The target was the tRNA threonylcarbamoyladenosine biosynthesis protein TsaE from an unclassified Nitrospirota bacterium.

Target sequence: MSFSAACYIASRSEEETISCGRRLAGRLRGGELVSLTGDLGTGKTVFVRGLAAGLGIDPREVTSPSFSLVQRYAGRLTLIHVDLYRLGSADELREESIDDLRRPDTIVAVEWAERLGSSATADAIRVLIRDEGEDRRAIEIEWPDAPISAAIGSLC

Starting minibinder sequence: PLTDKEVRKLMLKVAEEYEEMAKKGDEKEVEKIMMEKYKKKLSPKQLKRMKIFLRILGQIYFKPYQ

Folding the sequences together gives this model.
């Protein structure tokens, strides 16, 4: 039996979703992959703005990179924001393409990673955001059983 | 041809070298230099992976306005 640890957070606003991303970023050491899953409009990019804020990046500078696929921001750690919403066959991106972006001084945040297949984020911190009506969102954060698990587990 | 572990180390080195070269070059020149430096070490599959990676690095470092 294989376990991953999980944390469940209720968010009642964009501000609370940003706060969740900011707090997660405070636990990151560099080299992590963060995958964001959720239907369009559930707040994946809002969560990434939260990550950016926790890295000392102005969250107002963080927009969806969907047309360019990828954008880079310099903070306490480098943030590489990937949005695969418009991924087409001509892009030829593969699972290893995302992994190749990982560096010890870098956080890679990927929206719509399922567009590359189910194994693309096997060792990622996985953020699932579900719409629960009005401004309410359920945020689930799963992480591998690894040394960082204790730091992330304290998030809840 | 390189092992998976050697390819991983190579991609880290490529990212570091690309970042430094991008400060002083244009995208076409940097891509050409990187391909010439590494293409003979790579199998056809690894070469395709390198080309994709260099394209992504180009978007990261040479995108003029975001």
């Amino acid at each position: 039996m294989s376990f991953s640890a999980a944390c469940y957070i209720a968010s009642r606003s964009e501000e609370e979703t940003i706060s969740c991303g900011r707090r997660l970023a405070g636990r990151l050491r560099g080299g992590e992959l963060v995958s964001l899953t959720g239907d369009l409009g559930t707040g994946k990019t809002v969560f990434v703005r939260g990550l950016a804020a926790g890295l000392g990046i102005d969250p107002r500078e963080v927009t969806s990179p969907s047309f360019s696929l990828v954008q880079r921001y310099a903070g306490r750690l480098t943030l590489i924001h990937v949005d695969l919403y418009r991924l087409g066959s001509a892009d030829e991106l593969r699972e290893e393409s995302i992994d190749d972006l990982r560096r010890p001084d870098t956080i890679v945040a990927v929206e719509w990673a399922e567009r590359l297949g189910s194994s693309a984020t096997a060792d990622a911190i996985r953020v699932l955001i579900r719409d629960e009506g009005e401004d309410r969102r359920a945020i689930e954060i799963e992480w591998p059983d690894a040394p960082i698990s204790a730091a992330i587990g304290s998030l809840c | 041809p390189l092992t998976d572990k050697e390819v991983r180390k190579l991609m880290l080195k490529v990212a570091e070298e690309y970042e430094e070269m991008a400060k002083k070059g244009d995208e076409k020149e940097v891509e050409k230099i990187m391909m010439e430096k590494y293409k003979k070490k790579l199998s056809p599959k690894q070469l395709k992976r390198m080309k994709i990676f260099l394209r992504i690095l180009g978007q990261i470092y040479f995108k003029p306005y975001q």

All structures and effects on binding described here were computed predictions, presumably reasonable but never measured.

The first variant swapped A to R at position 15 and R to K at position 49, and it ranked far lower than the starting design, the initial baseline. A15, in the binder's first helix, had rested against target R103. R49, in the third helix, had lain against target E96 and formed a salt bridge with target D100. The variant could not be placed reliably on the target. A long cation may have crowded and repelled R103, or lysine may have served D100 less well than arginine, but the two effects could not be separated.

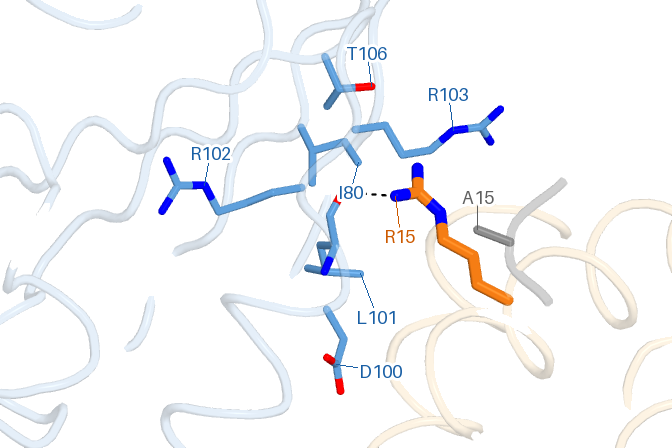
The A to R swap at position 15 near target D100, L101 and R103, with the old side chain gray, the new one orange and target residues blue. Here and below, any dashes link polar atoms that lie close in one sampled model; a bond that most other predictions lack is treated as absent in the text.

Swapping R to N at position 49 together with R to L at position 55 also gave a far lower ranking. The shorter, neutral N49 gave up target E96 and D100, instead meeting target R94 and hydrogen bonding to the backbone of target E92. In the same helix, L55 could not make the hydrogen bond that R55 had made to the backbone of target D91. The binder shifted, and its L12 and A15 left target R103. One or both arginines probably helped hold it in register.

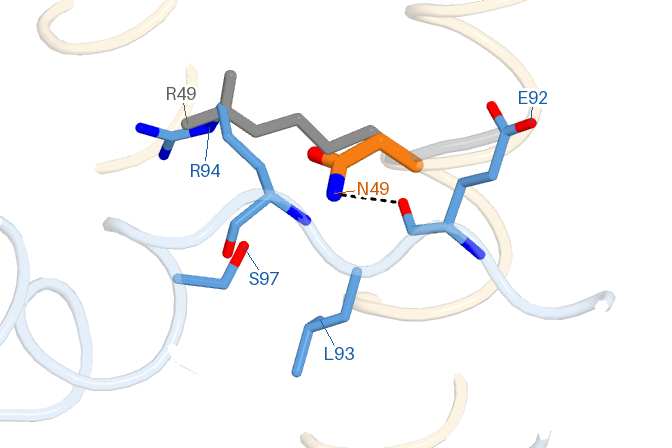
The R to N swap at position 49 near target E92 and R94, with the old binder laid onto the new pose.

A variant with R to Y at position 8 and Q to N at position 66 ranked lower. R8, in the first helix, had hydrogen bonded to the backbone of target D99, whereas Y8 only grazed target R102. At the binder's C terminus, N66 lost a faint contact with target Q71. The missing hydrogen bond seemed the likelier cost, although neither swap was tested alone.

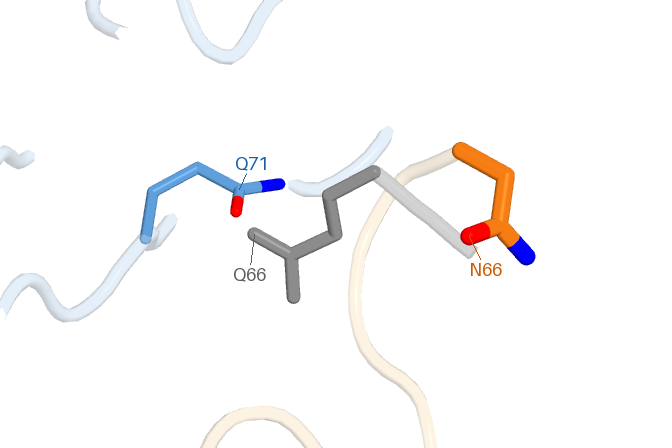
The Q to N swap at position 66 beside target Q71.

With K to H at position 48, the ranking was essentially unchanged, and the baseline was kept. K48, in the third helix, had placed its positive charge near that of target R94, while the largely neutral H48 just brushed target E92. Relieving this apparent repulsion brought no clear predicted benefit.

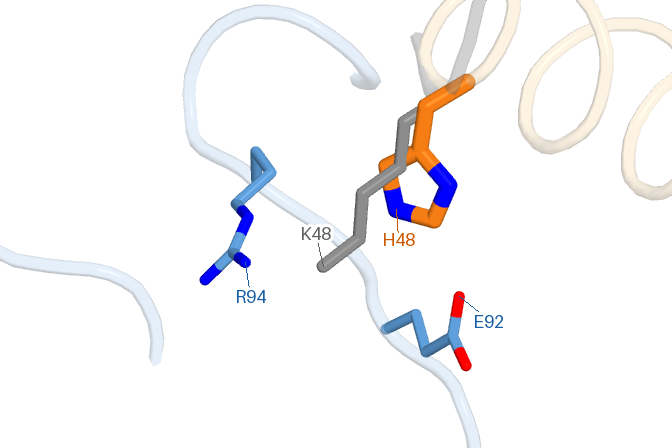
The K to H swap at position 48 near target E92 and R94.

The single swap of I to Q at position 56 ranked far lower. I56, in the third helix, had nestled against target L93 and L101, and with glutamine there no dependable binding mode emerged. A polar amide is costly to bury between leucines, which suggested that this position belonged to the hydrophobic core of the interface.

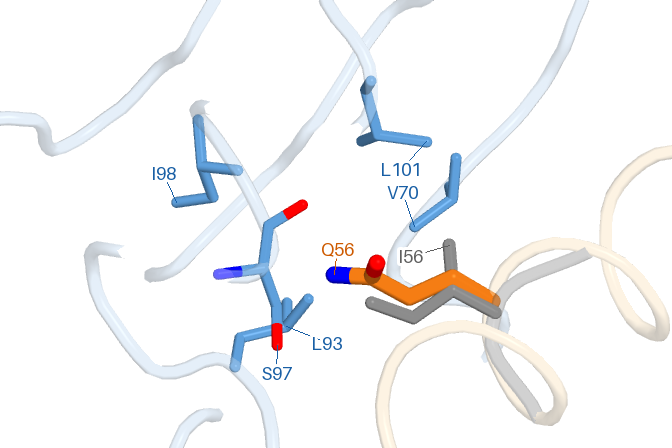
The I to Q swap at position 56 near target V70, L93 and L101.

Next came I to A at position 52 with I to M at position 60, both in the third helix, and the pair ranked lower. I52 had covered the target loop residues E92, L93 and R94, but the small alanine reached only R94. M60 kept the contacts with V70 and R72 on the target's strand and extended to target I80 and L101. Binder A15 also lost touch with target R103. Methionine's wider reach may have failed to offset the lost bulk at 52, or may itself have disturbed the fit.

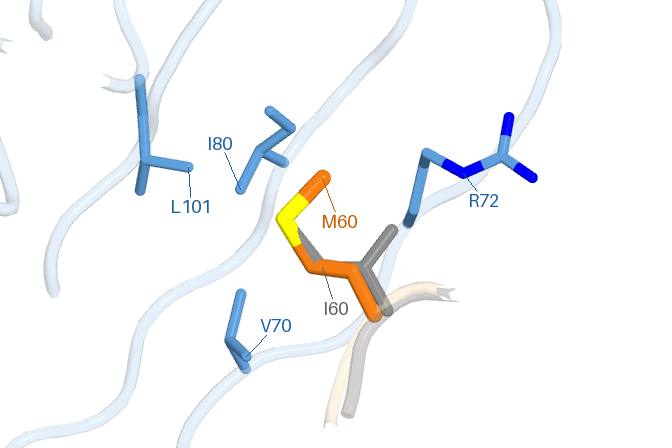
The I to M swap at position 60 among target V70, R72, I80 and L101.

Changing I to E at position 33 left the variant about level with the baseline, which stayed in place. Neither residue, in the binder's second helix, made a lasting contact with the target, which probably explained why so large a chemical change was tolerated.

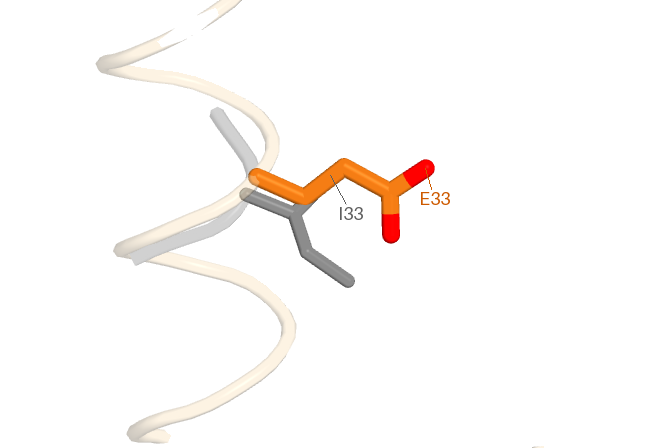
The I to E swap at position 33, with no target residue close enough to be drawn.

The variant with E to L at position 19 ranked far below the baseline. From the first helix, E19 had formed salt bridges with target R72 and R103, and leucine engaged neither. Because this swap came alone, it pointed clearly to the value of an acid between those arginines.

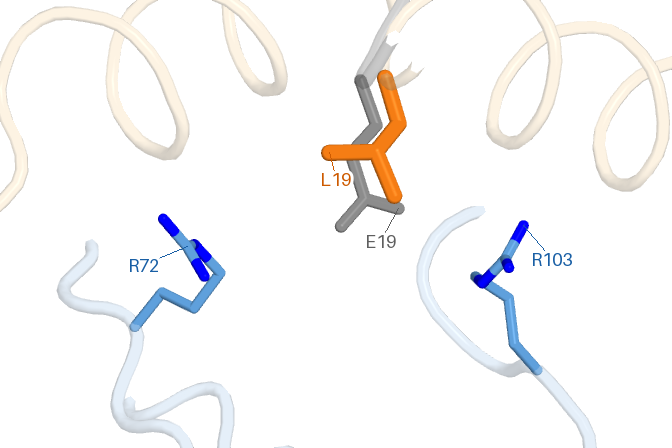
The E to L swap at position 19 near target R72 and R103.

Combining I to M at position 52 with R to M at position 55 lowered the ranking. M52 only skimmed target L93, R94 and S97, where isoleucine had fitted closely against the loop. M55 lost the hydrogen bond to target D91 and lightly touched target L69. Binder I56 and Q59 gained contacts with L69, while binder A15 lost target R103. The flexible methionines apparently replaced a close fit and a directional bond with looser contacts, though their shares of the cost were unknown.

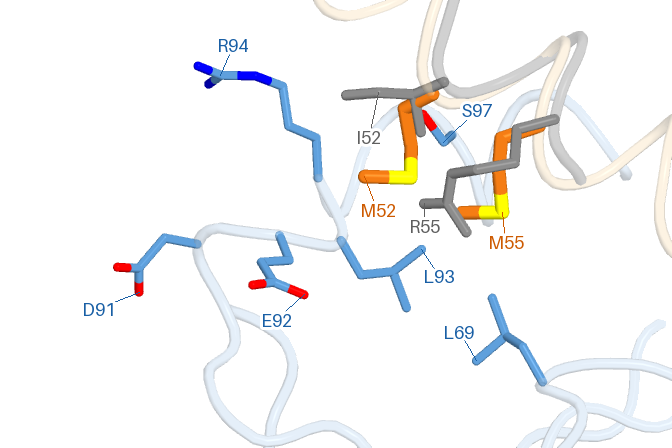
The I to M swap at position 52 and R to M swap at position 55 near target L69, D91, L93 and R94.

A variant carrying M to L at position 11 and K to G at position 48 ranked higher and became the baseline. L11, in the first helix, lay against target D100 as methionine had, possibly more firmly because leucine is less flexible. G48 removed the positive charge near target R94 and made only slight contact with it. Since histidine at 48 had made little difference, charge relief alone was an unconvincing explanation, and neither swap could be credited individually.

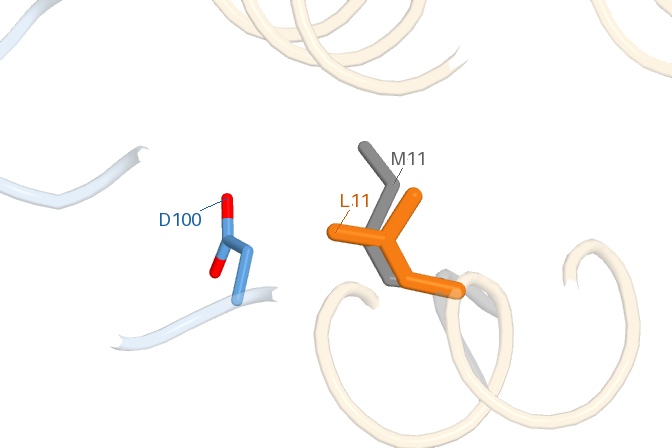
The M to L swap at position 11 beside target D100.

On this baseline, I to L at position 56 ranked higher again and was carried forward. Leucine preserved the hydrophobic contacts with target L93 and L101. A helical turn away, binder Q59 gained a contact with target S68 and hydrogen bonds to the backbone of target L69 and V70. Moving the side chain's branch point probably let the helix settle better against this edge of the target while keeping the site nonpolar.

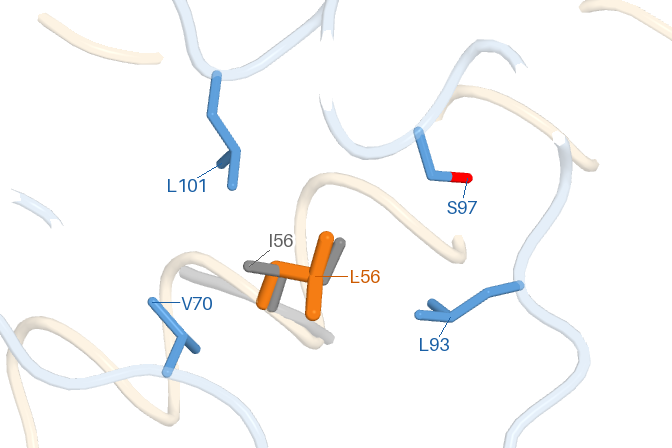
The I to L swap at position 56 near target V70, L93 and L101.

Swapping L to R at position 12 and E to R at position 16 produced a far lower ranking. In the first helix, L12 had leaned against target R103 and E16 had been at its fringe. No reliable arrangement of the complex was found for the variant. As with arginine at 15, added positive charge facing R103 was a plausible cause, here compounded by the loss of a nonpolar contact.

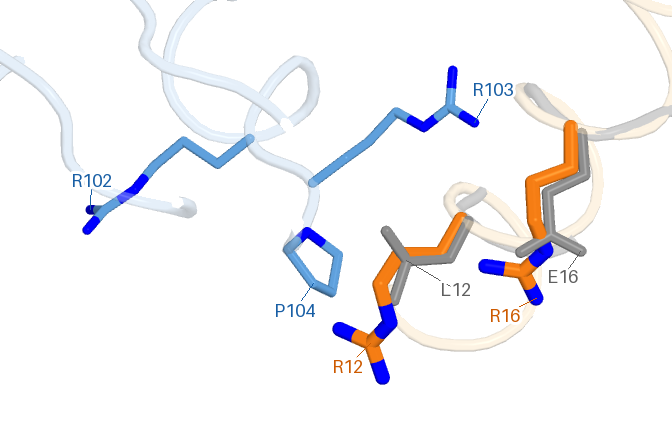
The L to R swap at position 12 and E to R swap at position 16 near target R102, R103 and P104, with the variant laid onto the earlier design's pose.

Made alone, R to I at position 55 ranked far lower. The hydrogen bond to the target D91 backbone disappeared, and isoleucine found no stable partner. Binder E19 lost its salt bridge with target R72, and both binder I52 and the backbone of binder K45 lost hold of target R94. New contacts from binder I52 to target E92 and binder L56 to target S97 did not compensate. R55 thus appeared to steady the interface well beyond its own bond.

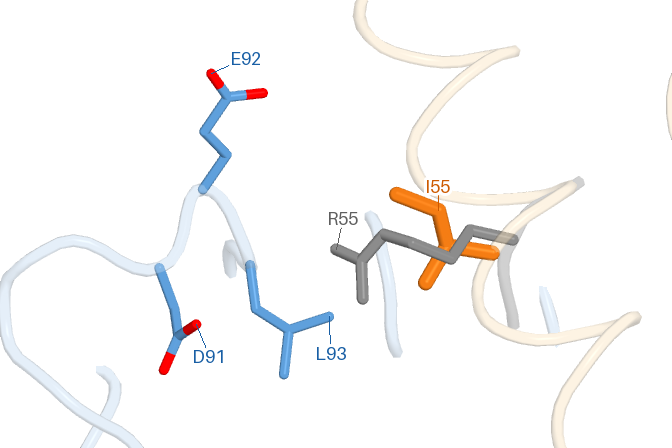
The R to I swap at position 55 near target D91, E92 and L93.

R to E at position 55 ranked lower too, though less severely. Glutamate could not donate the hydrogen bond, and it brought negative charge toward target D91 and E92. The contacts around target R94 changed as they had with isoleucine, but this time binder E19 lost its bridge to target R103. Both results fitted a need for a long hydrogen bond donor, although the contacts did not explain why glutamate cost less.

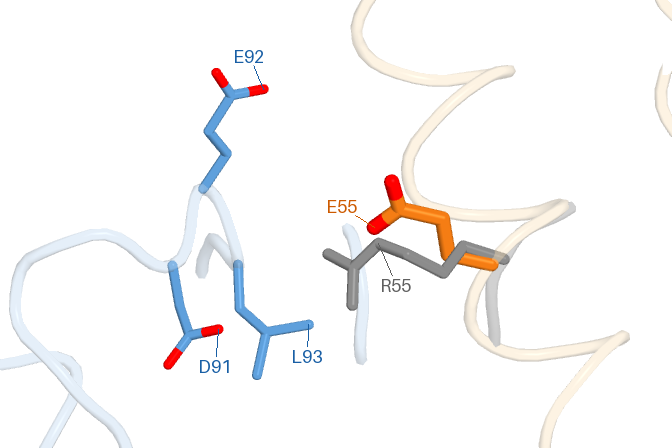
The R to E swap at position 55 near target D91, E92 and L93.

The ranking hardly moved with K to S at position 63, and the swap was not kept. K63, in the binder's C-terminal loop, had only grazed target F67 and Q71. Serine lost these marginal contacts, which evidently contributed little.

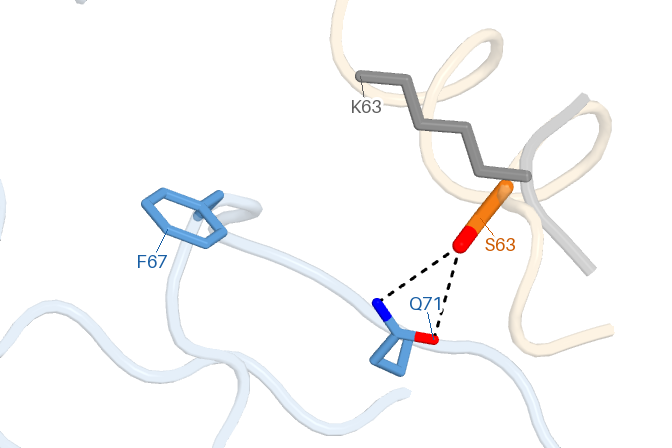
The K to S swap at position 63 near target F67 and Q71.

With R to F at position 49 and F to M at position 53, the variant ranked far lower. In the baseline's third helix, R49 had paired with target D100, and F53 had sat against target D100 and L101. The variant docked differently, with F49 against target V70, Q71, R72, I80 and L101, and M53 beside target S68. The broad contacts of F49 therefore belonged to another binding mode, perhaps adopted because the salt bridge and the neighboring aromatic contact had both been removed.

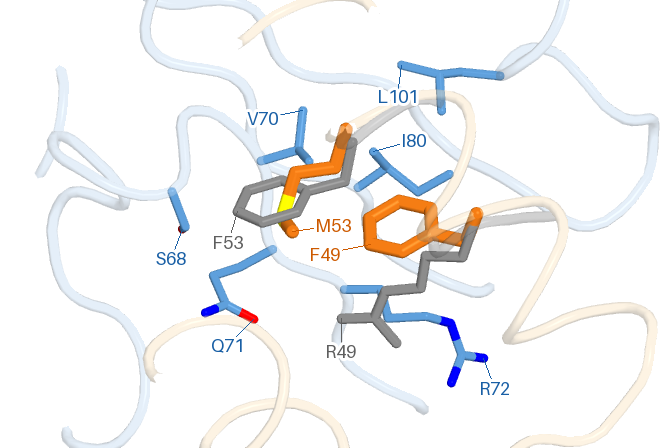
The R to F swap at position 49 and F to M swap at position 53 near target S68, V70, R72 and L101, with the old binder laid onto the new pose.

A variant with R to A at position 8 and Q to I at position 59 ranked below the baseline. Alanine lost the backbone hydrogen bond and salt bridge that R8 by then made with target D99. I59 still lay against the target at L69 and V70, but lacked the amide that had bonded to their backbone. Binder R55 gained a salt bridge with target D91, while binder E19 lost target R103 and binder K45 and I52 lost target R94. Both swaps removed polar anchors, so either could have been responsible.

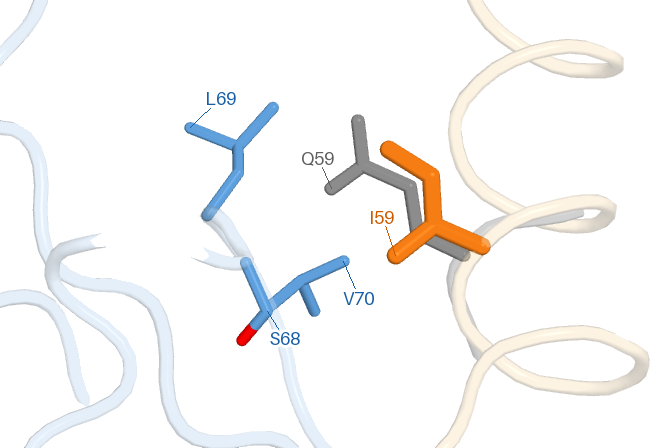
The Q to I swap at position 59 near target S68, L69 and V70.

The best design overall carried M to L at position 11, K to G at position 48 and I to L at position 56. It ranked higher than the starting design, and its interface was predicted with confidence.

Final sequence: PLTDKEVRKLLLKVAEEYEEMAKKGDEKEVEKIMMEKYKKKLSPKQLGRMKIFLRLLGQIYFKPYQ

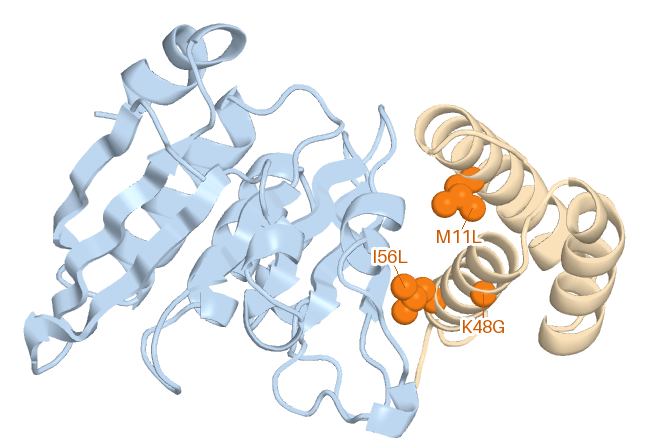
The final complex, with the target pale blue, the binder pale orange and the side chains that differ from the start shown as orange spheres.

Overall, the predictions favored a hydrophobic center on the binder's third helix, surrounded by specific polar contacts. At binder position 56, facing target L93 and L101, leucine was preferred to isoleucine, and glutamine was strongly disfavored. Binder I52, F53, I60 and Y61 completed this surface, with L11, L12 and A15 adding contacts from the first helix. The clearest polar needs were an acid at binder position 19 for target R72 and R103, and arginine at 55 for the target D91 backbone. Evidence from paired swaps also favored keeping binder R8 for target D99, R49 for target D100, and Q59 for the backbone of target L69 and V70.

The predictions argued against burying polar groups in the center, replacing these anchors with nonpolar residues and, less certainly, adding arginines opposite target R103. Binder positions 33, 48 and 63 tolerated the swaps tried.